The target was bacterial beta-phosphoglucomutase.

Target sequence: MDLKGVIFDLDGVITKTADVHFTAWQRIFIEFLQSKNAPASFTYEDDYVPYVDGKPRYKGVESFLESRGYKLPYGEITDEAGKETICGIGNRKNDVFREVIQQEGVNFYEGTINFINDLKAQNIQMGVASSSKNCQFILETVGLAKEFETIVDGVVSHEMGLKGKPEPDIFTTAAKNMGLEPANCVVVEDAISGVQAGRKGNFGLVLGVTRTGDKTALKNNGADIVVEDISEISLKEVQEWFKNK

Starting minibinder sequence: MKTPLELIEEALAAGGDMAAELERRALATGDYSEVKVTRFFETYSRDGKSVSHVYRLKVVRADGSADRPLTFYFAVTIDKADPSKNTAEIFLR

The two are predicted to dock like this:
């Protein structure tokens, strides 16, 4: 078989968005605590890691506020950003996340950028598939969106009624938009649900990129190859994978 | 008053180190108390004839009119054969 396309996840693969998430959380929680005339502190090690990191947005809000003795009504997902409900505060976080991107920018994984350039040099098609509703915005903000044949993000997924990870829908849709079969494409992912989605979609190669160093978790959940950074594997090695299938 | 794009185009036309030239020109306006230009990454055209360098321009206005820095991403596309075809583009969102 021949390699014909590569589909990248955004967060943890192309972009180093963890810092942007932390900054957005810090801003909203300091705002909240200041509004209560409380000690207004929010640190990575004491607050973010134990109470927010790795949780769905609203559960992160609830967890942190509870750690500081606040219990708010859950509210509605349609609540106005900043309303004193779990949902309102969570919706404020999304607004601030976009502001941070526009004010501070976002950093990228150099290994991924170099790999994208290698793909361009050999005229291999590229797409992005992401659960994030902010993916198109981020890629456009930094001028990277034009590099991809297709961007299947959270907005597109909602509009098309696609199932989310670990279902393969966003990746198989990206392949279809490029006119390619999954068997001729790579999925690049850093998350368990994403490598599961790539496996369920019968992609030719599911390439896991561990940001924690735990290669076993990704391998056991559907990754064919796991690296700690994309620079650890060459385009030639990926092409040989397809030649040997 | 010069726009960010006008400063970028002037720095490109001047030649040399894009980041250093843009920083120098932006500071010389007196409009900014801080200017930092960083080359972020580069991409190559599929035909190999040009290279696009993506930069980040971060500024703080000298008059205190903004309480946070402002960041602009821009690309300078260099034609390998003909410098008169070099272009610049700001990504504003």
């Amino acid at each position: 078989m021949d390699l014909k396309g590569v589909i990248f996840d955004l967060d943890g693969v192309i972009t180093k968005t963890a810092d942007v998430h932390f900054t957005a959380w810090q801003r909203i929680f300091i705002e909240f605590l200041q509004s209560k005339n409380a000690p207004a502190s929010f640190t990575y090690e004491d607050d973010y890691v134990p109470y927010v990191d790795g949780k769905p947005r609203y559960k992160g809000v609830e967890s942190f506020l509870e750690s500081r003795g606040y219990k708010l009504p859950y509210g509605e997902i349609t609540d106005e950003a900043g309303k004193e409900t779990i949902c309102g505060i969570g919706n404020r976080k999304n607004d601030v996340f976009r502001e941070v991107i526009q004010q501070e920018g976002v950093n990228f994984y150099e290994g991924t950028i170099n790999f994208i350039n290698d793909l361009k040099a050999q005229n291999i098609q590229m797409g992005v598939a992401s659960s994030s509703k902010n993916c198109q915005f981020i890629l456009e903000t930094v001028g990277l969106a034009k590099e991809f044949e297709t961007i299947v993000d959270g907005v597109v997924s909602h509009e098309m009624g696609l199932k989310g990870k670990p279902e393969p829908d966003i990746f198989t849709t990206a392949a279809k938009n490029m006119g390619l079969e999954p068997a001729n494409c790579v999925v690049v992912e850093d998350a368990i649900s994403g490598v599961q989605a790539g496996r369920k979609g019968n992609f030719g190669l599911v390439l896991g990129v561990t940001r924690t160093g735990d290669k076993t978790a990704l391998k056991n959940n559907g990754a064919d190859i796991v690296v700690e950074d994309i620079s650890e594997i060459s385009l030639k090695e990926v092409q040989e994978w397809f030649k040997n299938k | 008053m010069k726009t960010p794009l006008e400063l970028i185009e002037e720095a490109l036309a001047a030649g040399g180190d894009m980041a250093a030239e843009l920083e120098r020109r932006a500071l010389a306006t007196g409009d900014y108390s801080e200017v930092k230009v960083t080359r972020f990454f580069e991409t190559y055209s599929r035909d190999g004839k040009s290279v696009s360098h993506v930069y980040r321009l971060k500024v703080v206005r000298a008059d205190g009119s903004a309480d946070r820095p402002l960041t602009f991403y821009f690309a300078v596309t260099i034609d390998k054969a003909d410098p008169s075809k070099n272009t610049a583009e700001i990504f504003l969102r």

All structures and binding outcomes described here were computed, and none was measured in an experiment.

## Variant 1: R46D/F91I

Introduced into the starting sequence, R46D/F91I produced a large loss in predicted binding. Binder loop residue R46 had rested against target K120, and F91 against target V142 and G143. The variant could not be placed reliably on the target, so the effects of reversing a charge and removing a ring could not be separated. Neither mutation was kept.

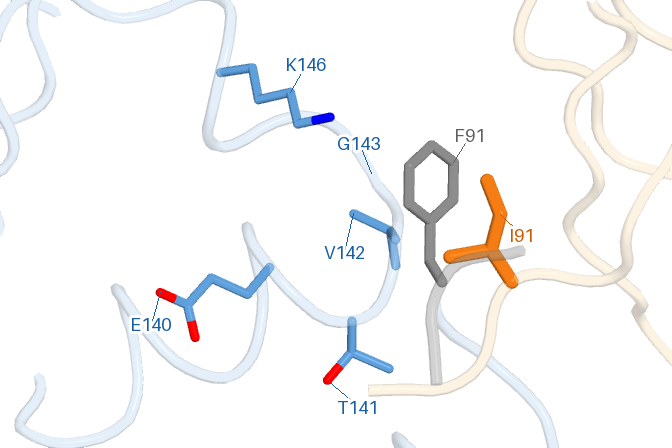
F91I is shown with the old side chain in gray, the new one in orange, and target E140, T141, V142, G143 and K146 in blue. Only one of the repeated predictions is pictured each time, with dashes for its possible hydrogen bonds; some don't hold up in repeat predictions, and the text doesn't count them.

## Variant 2: R46P

The verdict on R46P was essentially unchanged predicted binding, and it was not adopted. Proline gave up the contact with target K120, and binder Y44 stopped packing against target N117, while binder K58 and P69 met target E104. The arginine appeared dispensable, although these new contacts may have compensated.

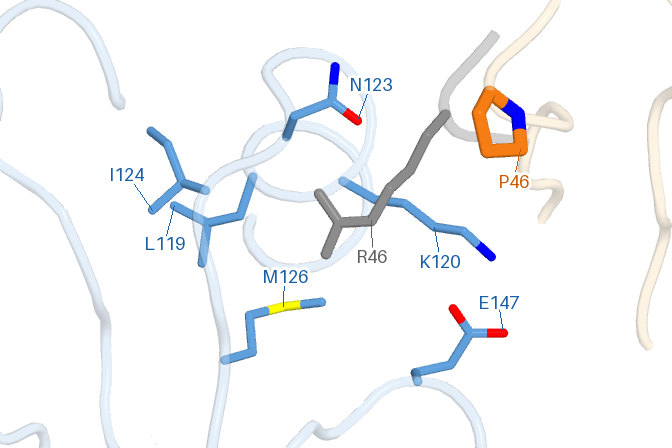
R46P is shown with target K120, N123, M126 and E147.

## Variant 3: E42W

Given E42W, binding was expected to diminish, so glutamate stayed. E42, in the binder's first strand, had hydrogen-bonded through its backbone to target N117. Tryptophan has the same backbone groups, and the variant had no dependable binding geometry, so the contacts left the loss unexplained.

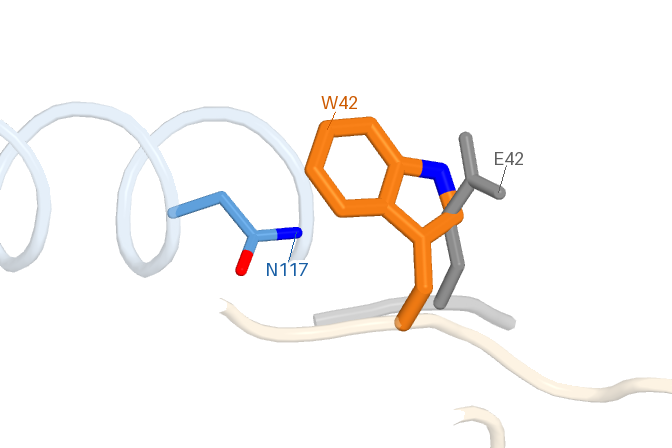
E42W is shown with target N117.

## Variant 4: K58E

With K58E, predicted affinity held steady, and the parent sequence was retained. K58, in the binder's second strand, had only grazed target E104, and glutamate made no lasting contact. The original pairing of opposite charges probably contributed little.

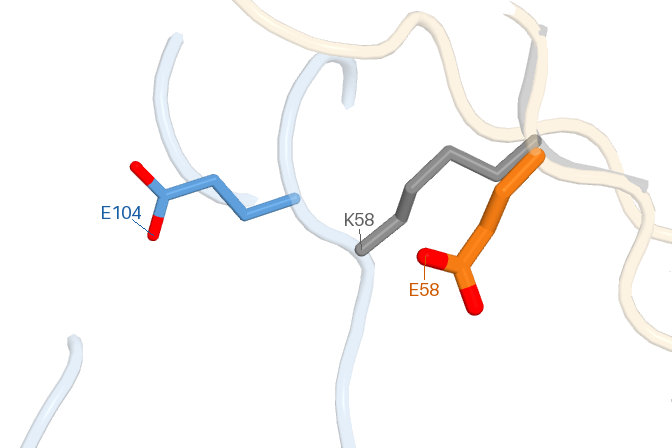
K58E is shown with target E104.

## Variant 5: V54S/L70E

Introduced into the parent sequence, V54S/L70E produced a gain in predicted binding, and both mutations were carried forward. Binder position 54 lost a faint contact with target V142, while position 70 went from brushing target Q103 to brushing Q102. Elsewhere, binder R46 gained a hydrogen bond to target N123, and R56 to the backbone of target V106, although binder F41 left target F108. The benefit may have been indirect and could not be assigned to either mutation.

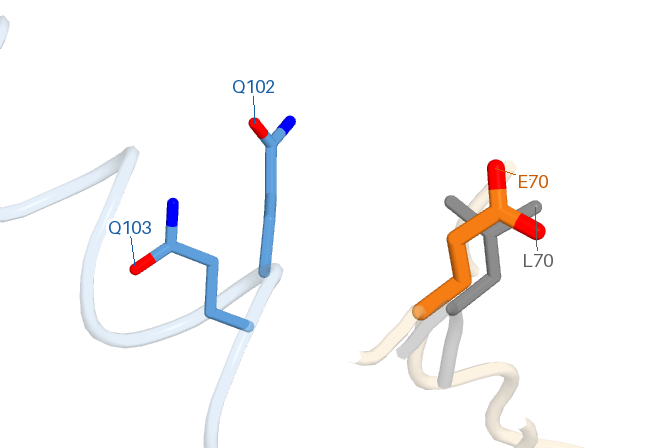
L70E is shown with target Q102 and Q103.

## Variant 6: F41G/T71V

The verdict on F41G/T71V was sharply reduced predicted binding, and the pair was dropped. Binder F41 had packed against target I113 and L144, while T71 had hydrogen-bonded to the target backbone at Q102 and Q103. No reliable complex emerged. Glycine removed a hydrophobic ring and valine a hydroxyl, and either loss could have mattered.

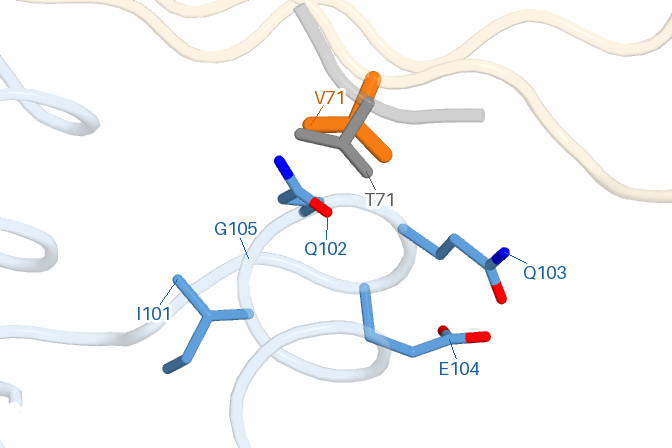
T71V is shown with target I101 through G105.

## Variant 7: L92K

Given L92K, binding was expected to improve, and the mutation joined the parent sequence. Both side chains merely skimmed target T141 from this binder loop. However, binder F40 gained packing against target L144, and R93 a hydrogen bond to the backbone of target Q102. Lysine may have helped by letting its neighbors settle differently.

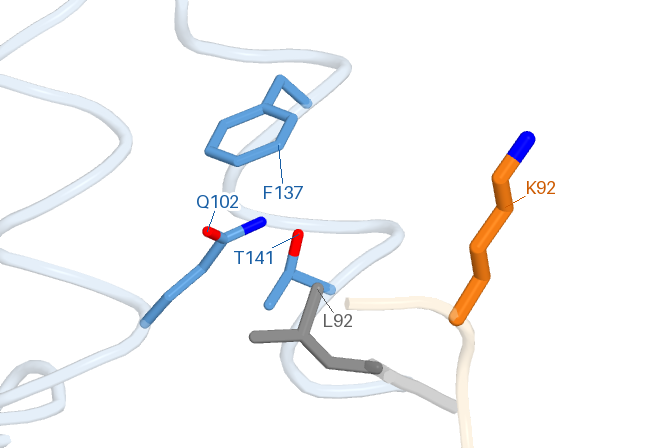
L92K is shown with target Q102, F137 and T141.

## Variant 8: T71V/S84D

With T71V/S84D, predicted affinity fell, and neither mutation was kept. Binder T71 had hydrogen-bonded to the target backbone at Q102, Q103 and G105, whereas valine simply leaned against Q103. Binder F40, F41 and K58 also lost contacts. Position 84 had no stable target contact in either form, making threonine's missing hydroxyl the likelier cause, though it was not tested alone.

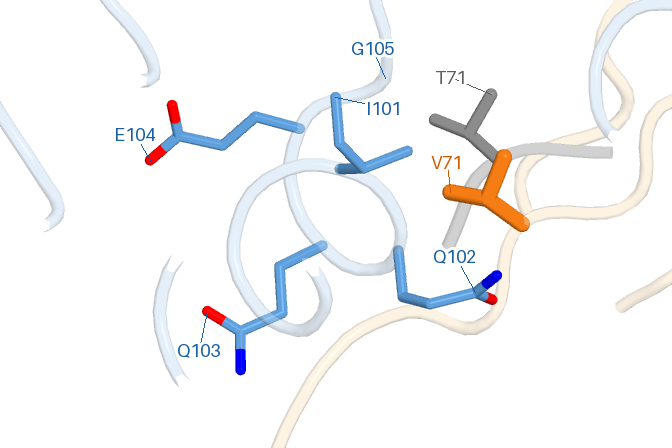
T71V is shown with target Q102, Q103, E104 and G105.

## Variant 9: F41D/Y73V

Introduced into the parent sequence, F41D/Y73V produced a large loss in predicted binding and was discarded. Binder F41 had sat among target I116, N117, L144 and E147. Y73 had covered target G105, T141 and V142 and hydrogen-bonded to the V106 backbone. The binder now docked differently, with D41 forming a salt bridge to target R57 and V73 touching target I77. These contacts apparently could not replace the original interface.

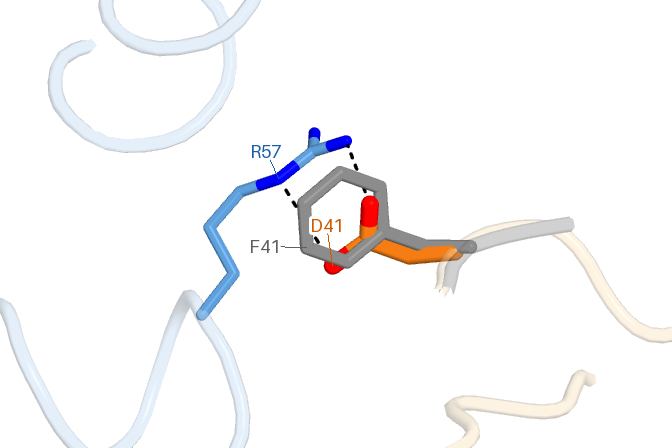
F41D is shown with target R57, with the old binder overlaid on the new pose.

## Variant 10: F91R

The verdict on F91R was greatly reduced predicted binding, so phenylalanine remained. Both residues packed against target G143, but arginine brought a positive charge close to target K146. Repulsion, loss of the flat aromatic surface, or both probably outweighed a new backbone hydrogen bond between binder T71 and target Q103.

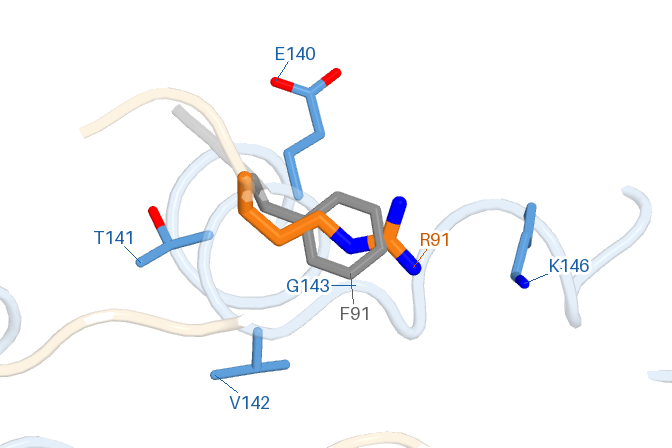
F91R is shown with target V142, G143 and K146.

## Variant 11: R56M

Given R56M, binding was expected to stay about the same, and the mutation was left out. Binder position 56 exchanged a hydrogen bond to target N107 for packing against E104. The binder shifted, bringing F41 onto target F108 and Y44 onto N117, while F40 and F41 lost other contacts. The gains and losses may have balanced.

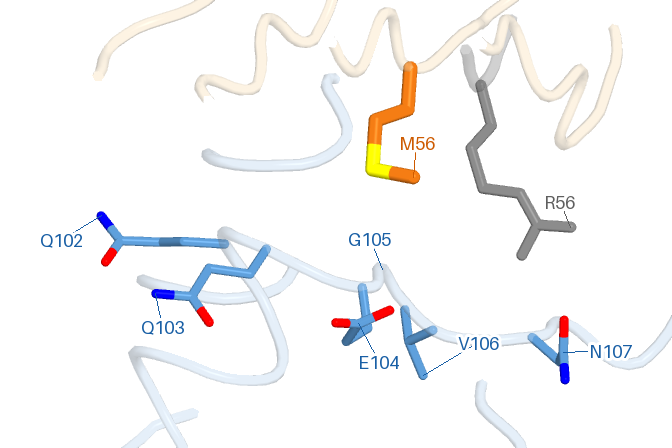
R56M is shown with target Q102 through N107.

## Variant 12: F41H/R56L

With F41H/R56L, predicted affinity fell steeply, and the pair was rejected. In a shifted complex, binder H41 touched target F108 and L144 and hydrogen-bonded to the V142 backbone, but lacked phenylalanine's contacts with I116, N117 and E147. Binder L56 traded target N107 for E104, as methionine had done without penalty. That comparison suggested, without proving, that the smaller, more polar histidine suited this largely hydrophobic patch poorly.

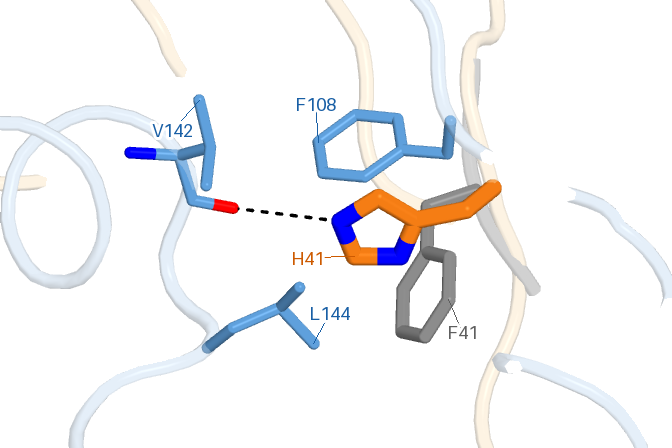
F41H is shown with target F108, V142 and L144, with the old binder overlaid on the new pose.

## Variant 13: F40L/T43L

Introduced into the parent sequence, F40L/T43L produced a gain in predicted binding, and both first-strand mutations were kept. Binder L40 retained target F108 but released V142 and L144, while position 43 moved from target K120 to L144 and E147. As the binder shifted, F41 exchanged target I116, N117 and E147 for F108, and Y44 engaged target N117. The leucines may together have seated the strand better on this nonpolar surface.

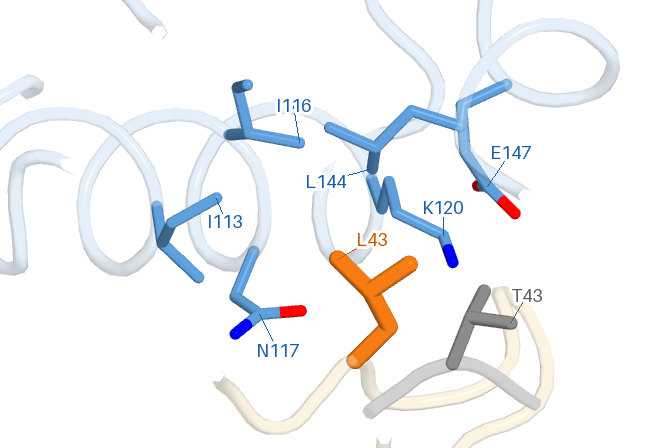
T43L is shown with target K120, L144 and E147.

## Variant 14: R46W

The verdict on R46W was little change in predicted binding, and it was not carried forward. Tryptophan preserved the contact with target K120, reached N123 and M126, and hydrogen-bonded to E147. Extra contacts from this binder loop thus brought no evident advantage.

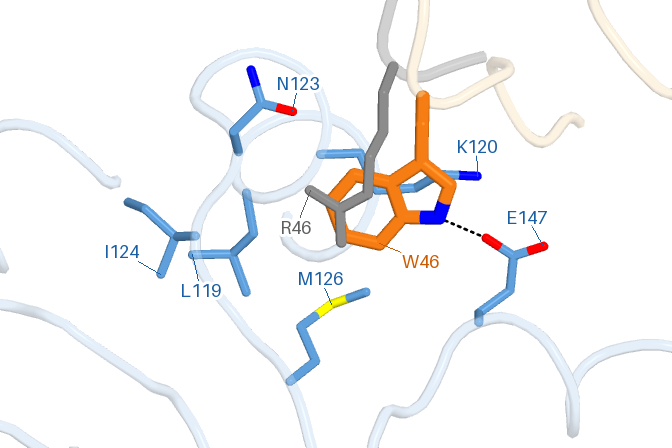
R46W is shown with target K120, N123, M126 and E147.

## Variant 15: Y73N

Given Y73N, binding was expected to be roughly unaltered, and tyrosine stayed. Asparagine, in the binder's third strand, still lay against target T141 and V142, and hydrogen-bonded to the backbone of T141 instead of V106. It seemed able to fill a similar role. Elsewhere, binder K58 formed a salt bridge with target E104, while binder R68 approached the like-charged target R27.

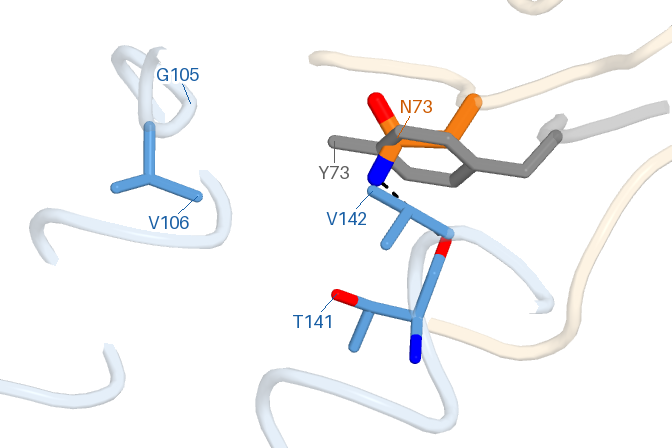
Y73N is shown with target G105, V106, T141 and V142.

## Variant 16: L43M/R68K

With L43M/R68K, predicted affinity held steady, and the parent sequence stood. Methionine kept target E147 and exchanged L144 for I113, I116 and K120, while binder position 68 lost a glancing contact with target Q102. Position 43 appeared to accommodate either hydrophobic side chain.

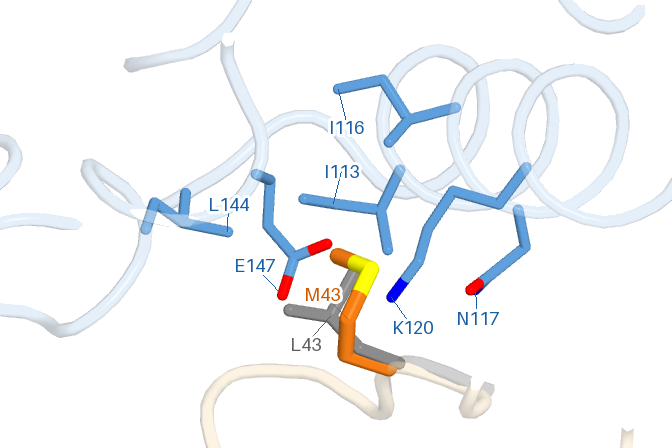
L43M is shown with target I113, I116, K120, L144 and E147.

## What the predictions favor

The best design was variant 13, which carried F40L/T43L/V54S/L70E/L92K. Its interface was modelled with confidence, and it was predicted to bind far better than the starting sequence.

Final sequence: MKTPLELIEEALAAGGDMAAELERRALATGDYSEVKVTRLFELYSRDGKSVSHSYRLKVVRADGSADRPETFYFAVTIDKADPSKNTAEIFKR

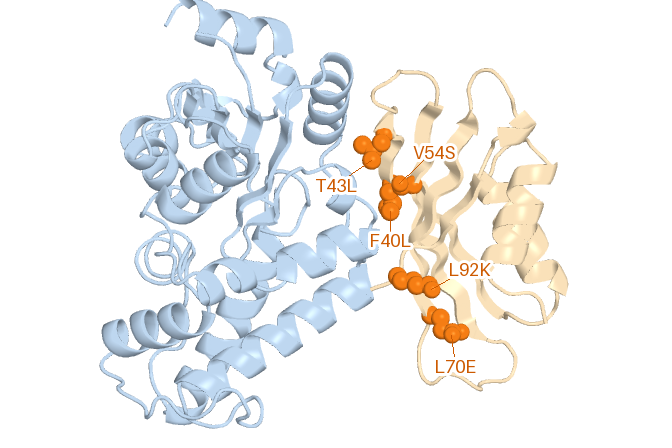
The final complex is shown with the target in pale blue, the binder in pale orange, and side chains that differ from the start as orange spheres.

The predictions favor a hydrophobic first strand on the binder, with L40, F41 and L43 covering target F108, I113 and L144. Alongside them, the backbone of binder E42 and Y44 hydrogen-bonds to target N117, and that of Y44 also to K120. Binder position 91 is best left as phenylalanine against target V142 and G143. Position 73 appears to suit a side chain that both packs and hydrogen-bonds to the target backbone, as tyrosine and asparagine did.

At the margins, the predictions favor polar binder residues: K92, and S54 together with E70. Positions 46, 56 and 58 tolerated the single mutations tried. The clearest changes to avoid are arginine at binder position 91, near target K146, and tryptophan at 42. Replacing binder F41 with a small or polar residue, or T71 with valine, also looks unfavorable, although that evidence came only from paired mutations.